Mutational analysis of a minibinder against a Desulfovibrionaceae monooxygenase

The target is an antibiotic biosynthesis monooxygenase from Desulfovibrionaceae.

Target sequence: METICVHVLFEARPGFGDRLAKVLLRLQDNSRKDSGCLQYDMHRLPDDPDQFMLYERWESQELLDAHLGAEHLAGVQKEMADVLVDKPLITIWNPLKGE

Starting binder sequence: NPALDDNDPNHPRYHPLIDYLPGRIEQLIREIRAAKARKARGDPGAAEEIERLLGLIDALLGFARANMEAFGVRNREIIERFEELERVAEELAQ

Computed backbone of the complex, before any changes:
């Protein structure tokens, strides 16, 4: 099974960056406990406090699938909808293999 | 274009309800059908594999439903696509 990588961009409504940050940090803490999570790191754009990036790594596609069904994630989607301009931009990546 | 963007005129180039989830769910459906054929031939572990794969489909459909509800998705093509995938998944669970 190959590692699956996920890149996510979030755009808070103007001035909602600090509120989004709190939600995202809770999402980060919970997601790091989900089975198969190898990395789940939130980032904030230095020059725009309403822009965030998330980088994820999962042991397998099936473990990422299971994470998407987690109860904590379903609740967070509703909280995010109150503070985001629109749905997060989610892209799925394979590692570029070396060696 | 409501089919592409669920009311966003600057639709992102990658959209999880259009570009990712339906394709992944369809792949899981194909895997369940293959596992059902192996179960009919008596292959050990096929029944457990079917149960596991159905659980993954439930997870993805649950995510899609929660996403559509949270962000107020009204695009009929998107909604009908996931309703059809749910119906197929229910049929496979019998």
């Amino acid at each position: 099974m190959e590692t699956i990588c996920v890149h996510v961009l979030f755009e808070a409504r103007p001035g909602f960056g600090d509120r989004l940050a709190k939600v995202l940090l809770r999402l980060q803490d919970n997601s790091r406990k989900d089975s198969g999570c190898l990395q789940y790191d939130m980032h904030r754009l230095p020059d725009d406090p309403d822009q965030f990036m998330l980088y994820e790594r999962w042991e397998s596609q099936e473990l990422l699938d299971a994470h998407l069904g987690a109860e904590h994630l379903a609740g967070v989607q509703k909280e995010m909808a109150d503070v985001l301009v629109d749905k997060p931009l989610i892209t799925i990546w394979n590692p570029l293999k070396g060696e | 274009n409501p089919a592409l963007d669920d009311n966003d005129p600057n639709h992102p180039r990658y959209h999880p309800l259009i570009d990712y989830l339906p394709g992944r769910i369809e792949q899981l459906i194909r895997e369940i059908r293959a596992a059902k054929a192996r179960k009919a031939r008596g292959d050990p572990g096929a029944a457990e594999e079917i149960e596991r794969l159905l659980g993954l489909i439930d997870a993805l459909l649950g995510f899609a439903r929660a996403n559509m509800e949270a962000f107020g998705v009204r695009n009929r093509e998107i909604i009908e696509r996931f309703e059809e995938l749910e119906r197929v998944a229910e049929e496979l669970a019998q």

Every structure and binding effect described here is a computational prediction, not a measurement.

1. The binder mutations D8E, L60N and F71L are predicted to destabilize the complex severely, and the candidate cannot be placed reliably on the target. In the parent, here the starting design, D8 has no stable contact, L60 packs against target D65 and L68, and F71 lies against target A81, L84 and D86 to P88. A polar residue at 60 and a smaller one at 71 may both erode nonpolar packing, although their effects cannot be separated.

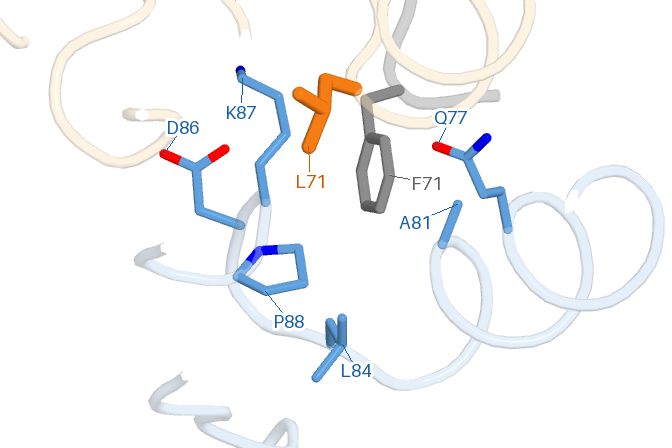
F71L, with the candidate overlaid on the parent's pose near target A81, L84 and K87; in close-ups, old side chains are gray, new ones orange and target residues blue. These views use one predicted model apiece and draw its polar contacts as dashes; the discussion ignores those that don't recur across predictions.

2. With R52N, L56P and L60Q, the candidate scores far below the parent and has no dependable binding mode. All three sites lie in the binder's second helix, where R52 forms a salt bridge with target E62, L56 rests on target E62, D65 and A66, and L60 reaches target L68. Asparagine cannot supply the charge, glutamine is polar, and proline probably distorts the helix.

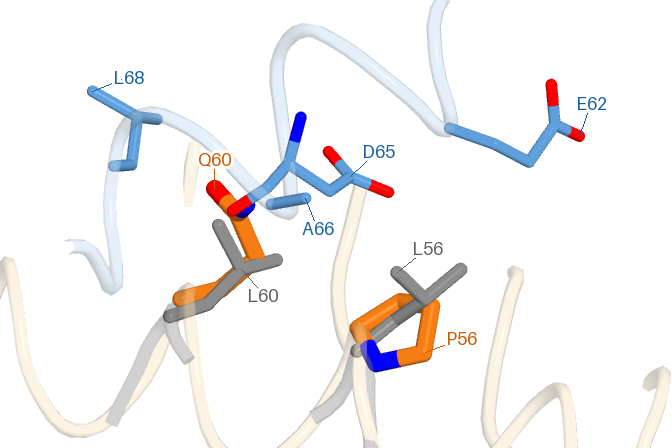
L60Q and L56P beside target E62, D65, A66 and L68.

3. Combining Y14W, R24M and A59S is expected to reduce affinity sharply, and the orientation of the binder becomes uncertain. The parent's loop residue Y14 touches target I90 and T91, while A59 only grazes the target. R24, in the first helix, packs against target Q61 and pairs its charge with target D65. Losing that salt bridge to neutral methionine is one plausible cause.

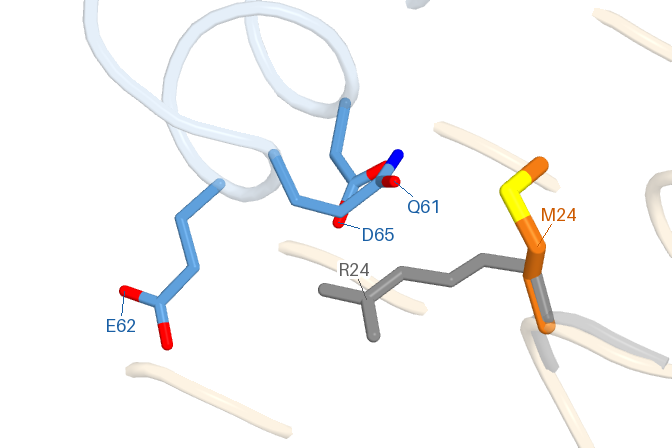
R24M, with the candidate overlaid on the parent's pose, near target Q61, E62 and D65.

4. D6F, Y20S and L56I together are predicted to be very harmful. Binder F6 trades a salt bridge with target K87 for packing on D86 and K87. S20 keeps neither the tyrosine's hydrogen bond to target Q61 nor its contact with I92, and I56 touches target E62 and D65 but no longer A66. Small gains elsewhere, such as binder L17 meeting target I90, apparently fail to compensate.

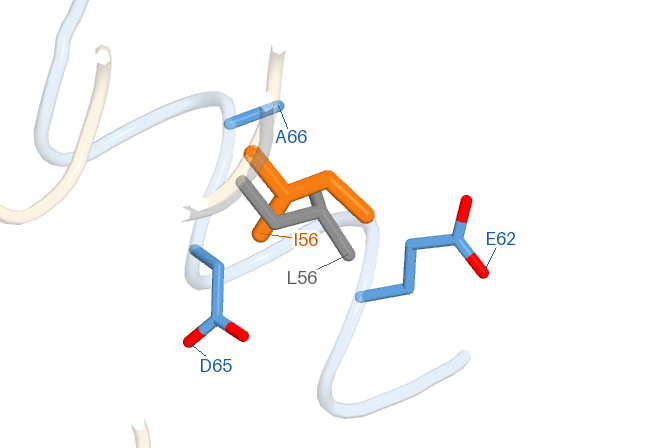
L56I beside target E62, D65 and A66.

5. The pair Y14D and F71D scores well below the parent, by a large margin, and yields no trustworthy placement. Both mutations replace an aromatic ring that packs on the target with a short, charged side chain. Aspartate is probably a poor partner for target I90, near binder position 14, and for target A81 and L84, near position 71.

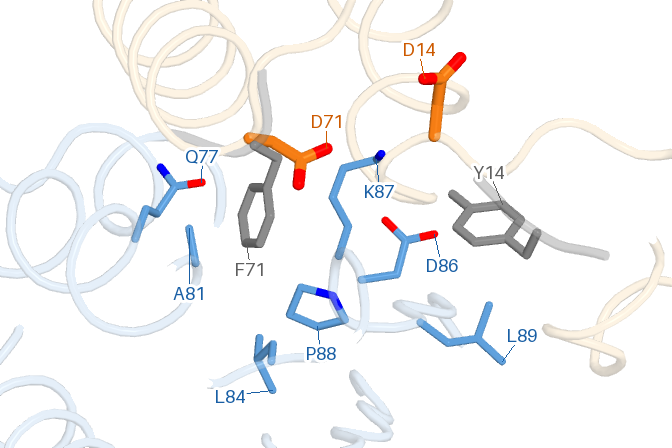
F71D and Y14D, with the candidate overlaid on the parent's pose, near target A81, L84, K87 and L89.

6. Y14F with A59S is predicted to be harmless, but brings no clear gain, so the parent stays. Binder F14 keeps the contact with target T91 and gives up I90, while S59 brushes target D65, A66, L68 and G69 just as alanine does. The tyrosine hydroxyl thus seems dispensable, and A59S is unlikely to explain candidate 3 by itself.

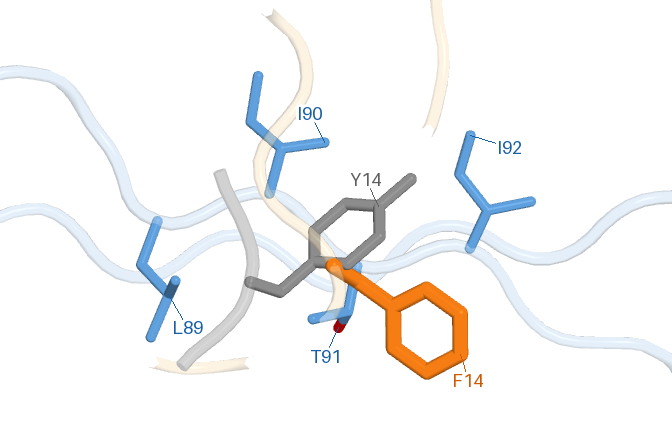
Y14F beside target L89 to I92.

7. Y14Q, G23F and A66S are predicted to stabilize the complex, and this candidate becomes the parent. In the binder's second helix, S66 exchanges alanine's packing on target A74 for a hydrogen bond to target Q77, whose amide suits a hydroxyl partner. Q14 loses the tyrosine's contacts, and position 23 has no persistent target contact before or after. The new bond may account for the gain, but so might phenylalanine's better helix propensity relative to glycine.

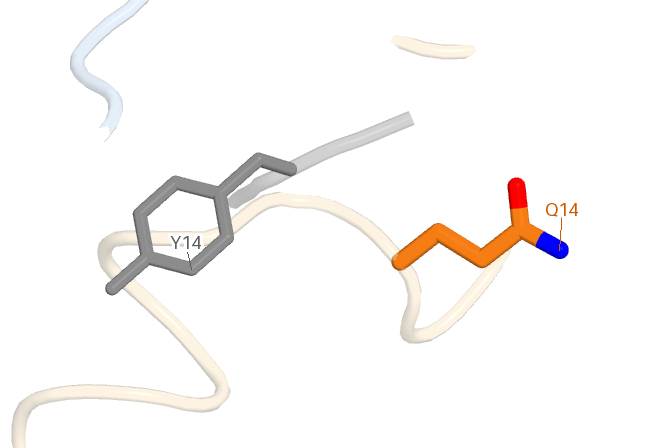
Y14Q, with the previous binder overlaid on the new pose and no target residue near enough to show.

8. P16W and A59K are expected to reduce affinity. Binder W16 touches the same target residues as the proline, I90 and T91. K59 packs against target A66 and G69, which alanine only skims, while binder L56 loses target D65. A long side chain at 59 may therefore crowd the helices, although the loss of a rigid loop proline could also matter.

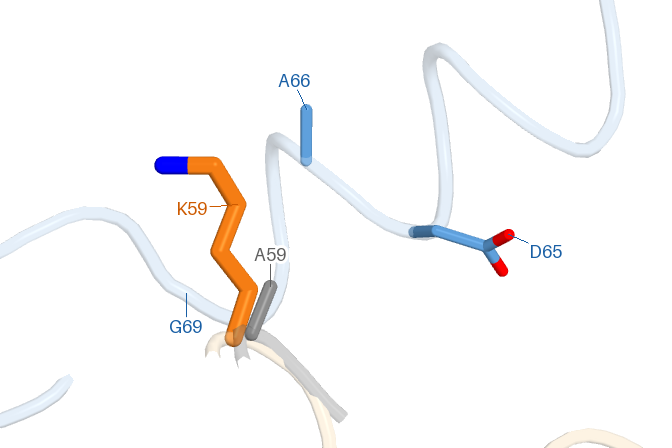
A59K beside target D65, A66 and G69.

9. Introducing F63Q and A70M is predicted to destabilize the complex greatly, leaving its geometry unresolved. In the parent's second helix, F63 sits against target L68, L73 and Q77, and A70 also touches Q77. Glutamine is likely to cover the two leucines poorly, and methionine may be too large for the space at 70.

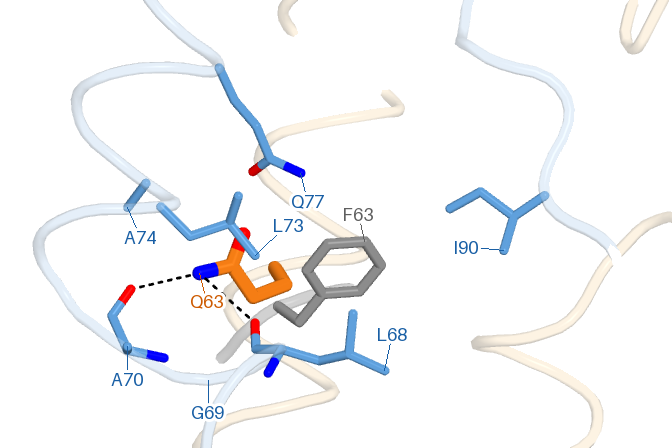
F63Q among target residues including L68, L73 and Q77.

10. The candidate carrying L4I and A59L scores below the parent. Binder loop position 4 loses only glancing contacts with target D86 and L89. L59 behaves like the earlier lysine, pressing on target A66 and G69 as binder L56 loses target D65. That a charged and a nonpolar residue give the same pattern, whereas serine is tolerated, suggests that size is the problem.

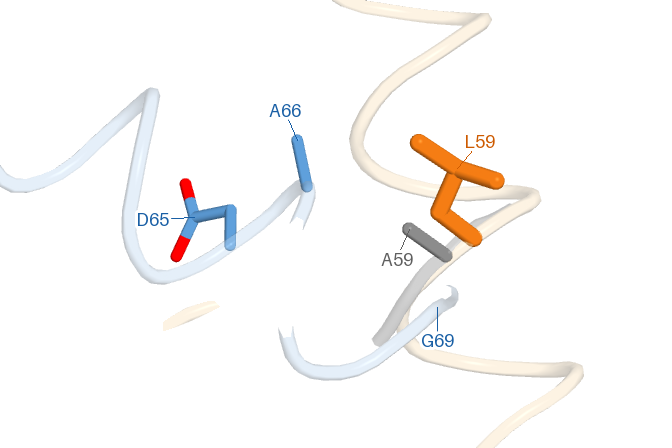
A59L beside target D65, A66 and G69.

11. For L21W with F63Q, the prediction is a steep loss of affinity, with no credible arrangement of the two chains. L21, in the binder's first helix, makes only faint contact with target L68, and tryptophan may not fit there. The stronger inference concerns F63Q, shared with candidate 9: the ring's packing on target L68 and L73 appears hard to replace.

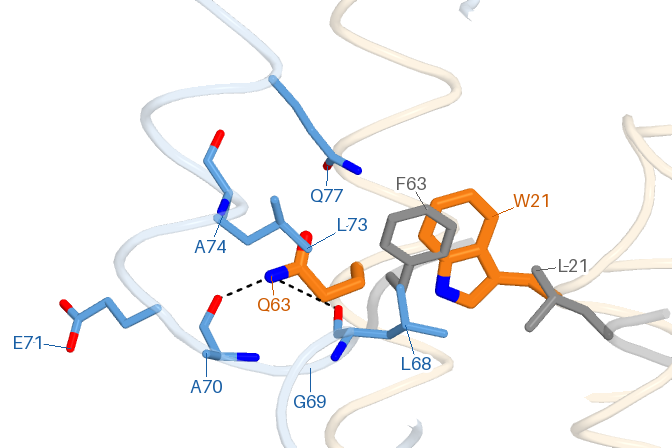
F63Q and L21W near target L68, L73 and Q77.

12. H15M and E49R are predicted to be helpful, and both pass into a new parent. In the binder's loop, H15 only brushes target K87 to L89, whereas M15 forms a backbone-to-backbone hydrogen bond with target I90. In the second helix, E49 has no lasting contact, but R49 joins R52 in pairing with target E62. Nearby packing shifts: binder L17 gains target L68, P16 and I18 gain K87, P16 loses I90, and F71 loses P88. Better charge matching and a repositioned loop could each contribute.

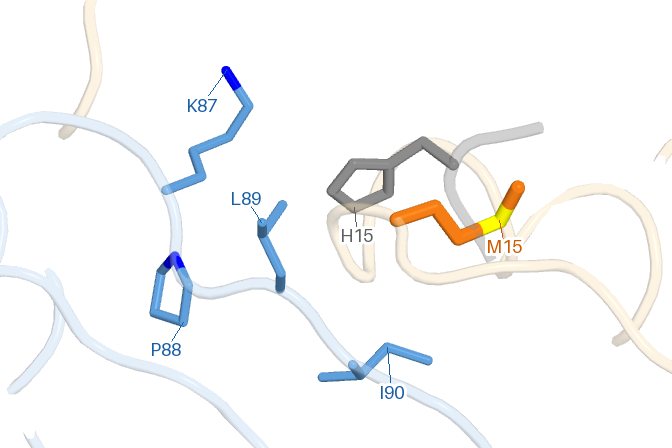
H15M beside target K87 to I90.

13. R13M, Y20H and S66G are expected to weaken binding. Binder position 13 loses a marginal contact with target I90, H20 lacks the tyrosine's packing on target I92, and G66 cannot make the serine's hydrogen bond to target Q77. Binder A70 also loses target K78. A new backbone hydrogen bond between binder N67 and target Q77 seems insufficient to offset these losses.

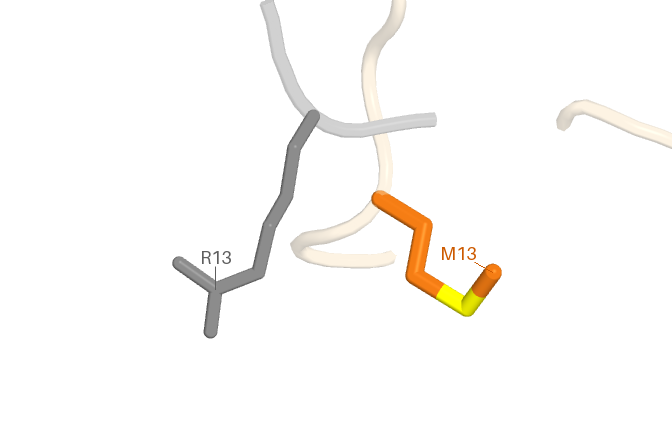
R13M, with the previous binder overlaid on the new pose and no target residue near enough to show.

14. R52E with F71D scores far below the parent. Binder E52 loses the salt bridge to target E62. D71 gains one with target K87, but abandons the phenylalanine's packing on target A81 and L84, and binder A70 loses target K78. The new ion pair is probably poor compensation for the old one and a nonpolar contact together.

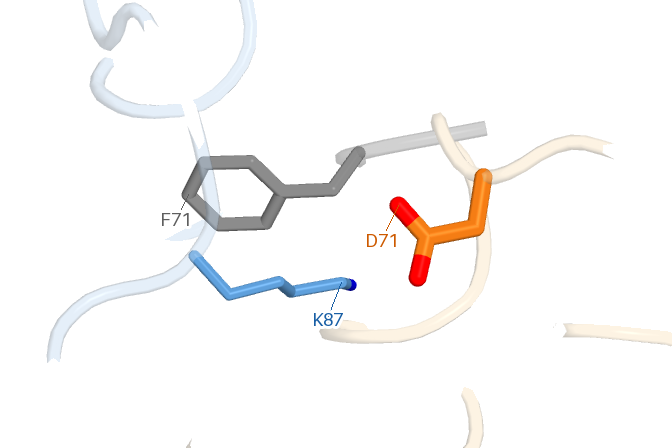
F71D near target K87, with the previous binder overlaid on the new pose.

15. F63N, A70P and F71L are predicted to be highly harmful. Binder N63 hydrogen-bonds to target Q77 and the backbone of L68, but no longer packs against the leucines. P70 moves from target Q77 and K78 to A81, and L71 keeps only target K87. The interface rearranges, adding a backbone bond between binder L17 and target P88 but losing the bond between binder S66 and target Q77. Polar contacts appear unable to replace two aromatic rings, and proline may also disturb the helix.

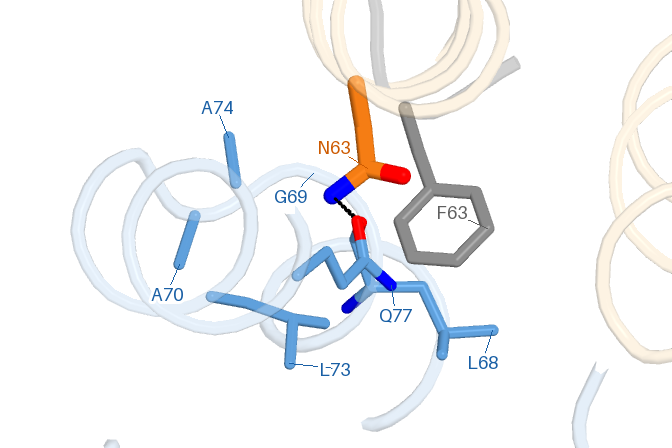
F63N among target residues including L68, L73 and Q77.

16. The mutations P16D, R24E and R52E are expected to reduce affinity greatly. Binder D16 forms a salt bridge with target K87 but loses the proline's contact with target L89. E24 and E52 now place negative charge beside target D65 and E62, where the arginines form salt bridges. Turning two attractions into repulsions is the likeliest explanation.

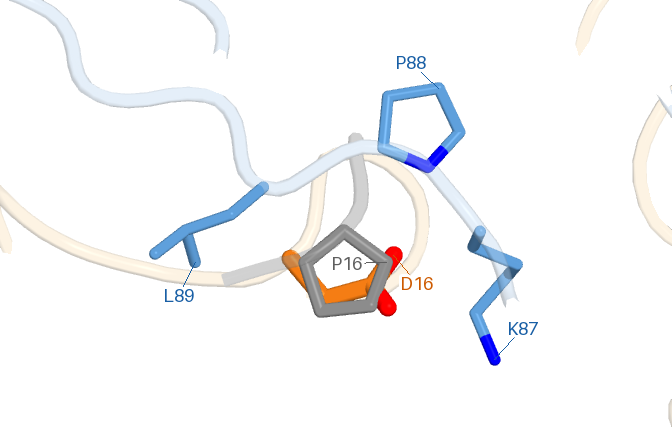
P16D beside target K87, P88 and L89.

The best design overall is candidate 12, which carries Y14Q, H15M, G23F, E49R and A66S and scores far above the starting design, with a confidently modelled interface.

Final binder sequence: NPALDDNDPNHPRQMPLIDYLPFRIEQLIREIRAAKARKARGDPGAAERIERLLGLIDALLGFARSNMEAFGVRNREIIERFEELERVAEELAQ

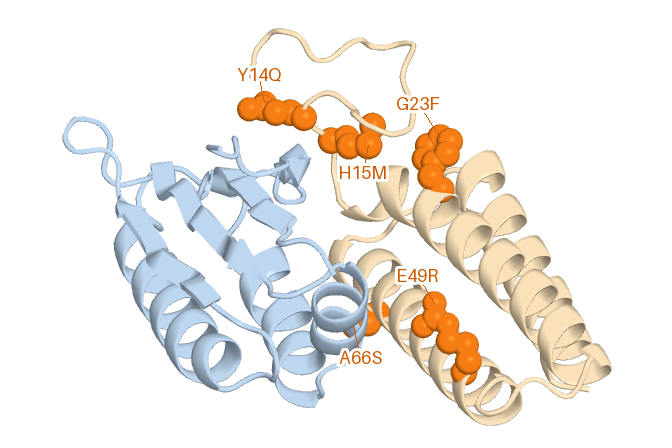
The final complex, with the target pale blue, the binder pale orange and side chains that differ from the start shown as orange spheres.

Since every candidate combines mutations, the preferences of single positions remain inferences. The predictions favor large nonpolar side chains along the binder's second helix: F63 against target L68 and L73, F71 against target A81 and L84, and L56 and L60 along target E62 to L68. They also favor positive charge facing the target's acidic patch, with binder R24 at D65 and binder R49 and R52 at E62. Target Q77 suits hydrogen-bonding partners such as binder S66 and N67. Along the target's strand, the favored arrangement has binder Y20 covering I92 and the backbone of binder residue 15 bonded to I90, while position 14 need not be aromatic.

The predictions argue against bulk at binder position 59, proline within the contacting helix, acids at 24 or 52, and smaller or polar replacements for F63 and F71, even when these bring new hydrogen bonds or salt bridges.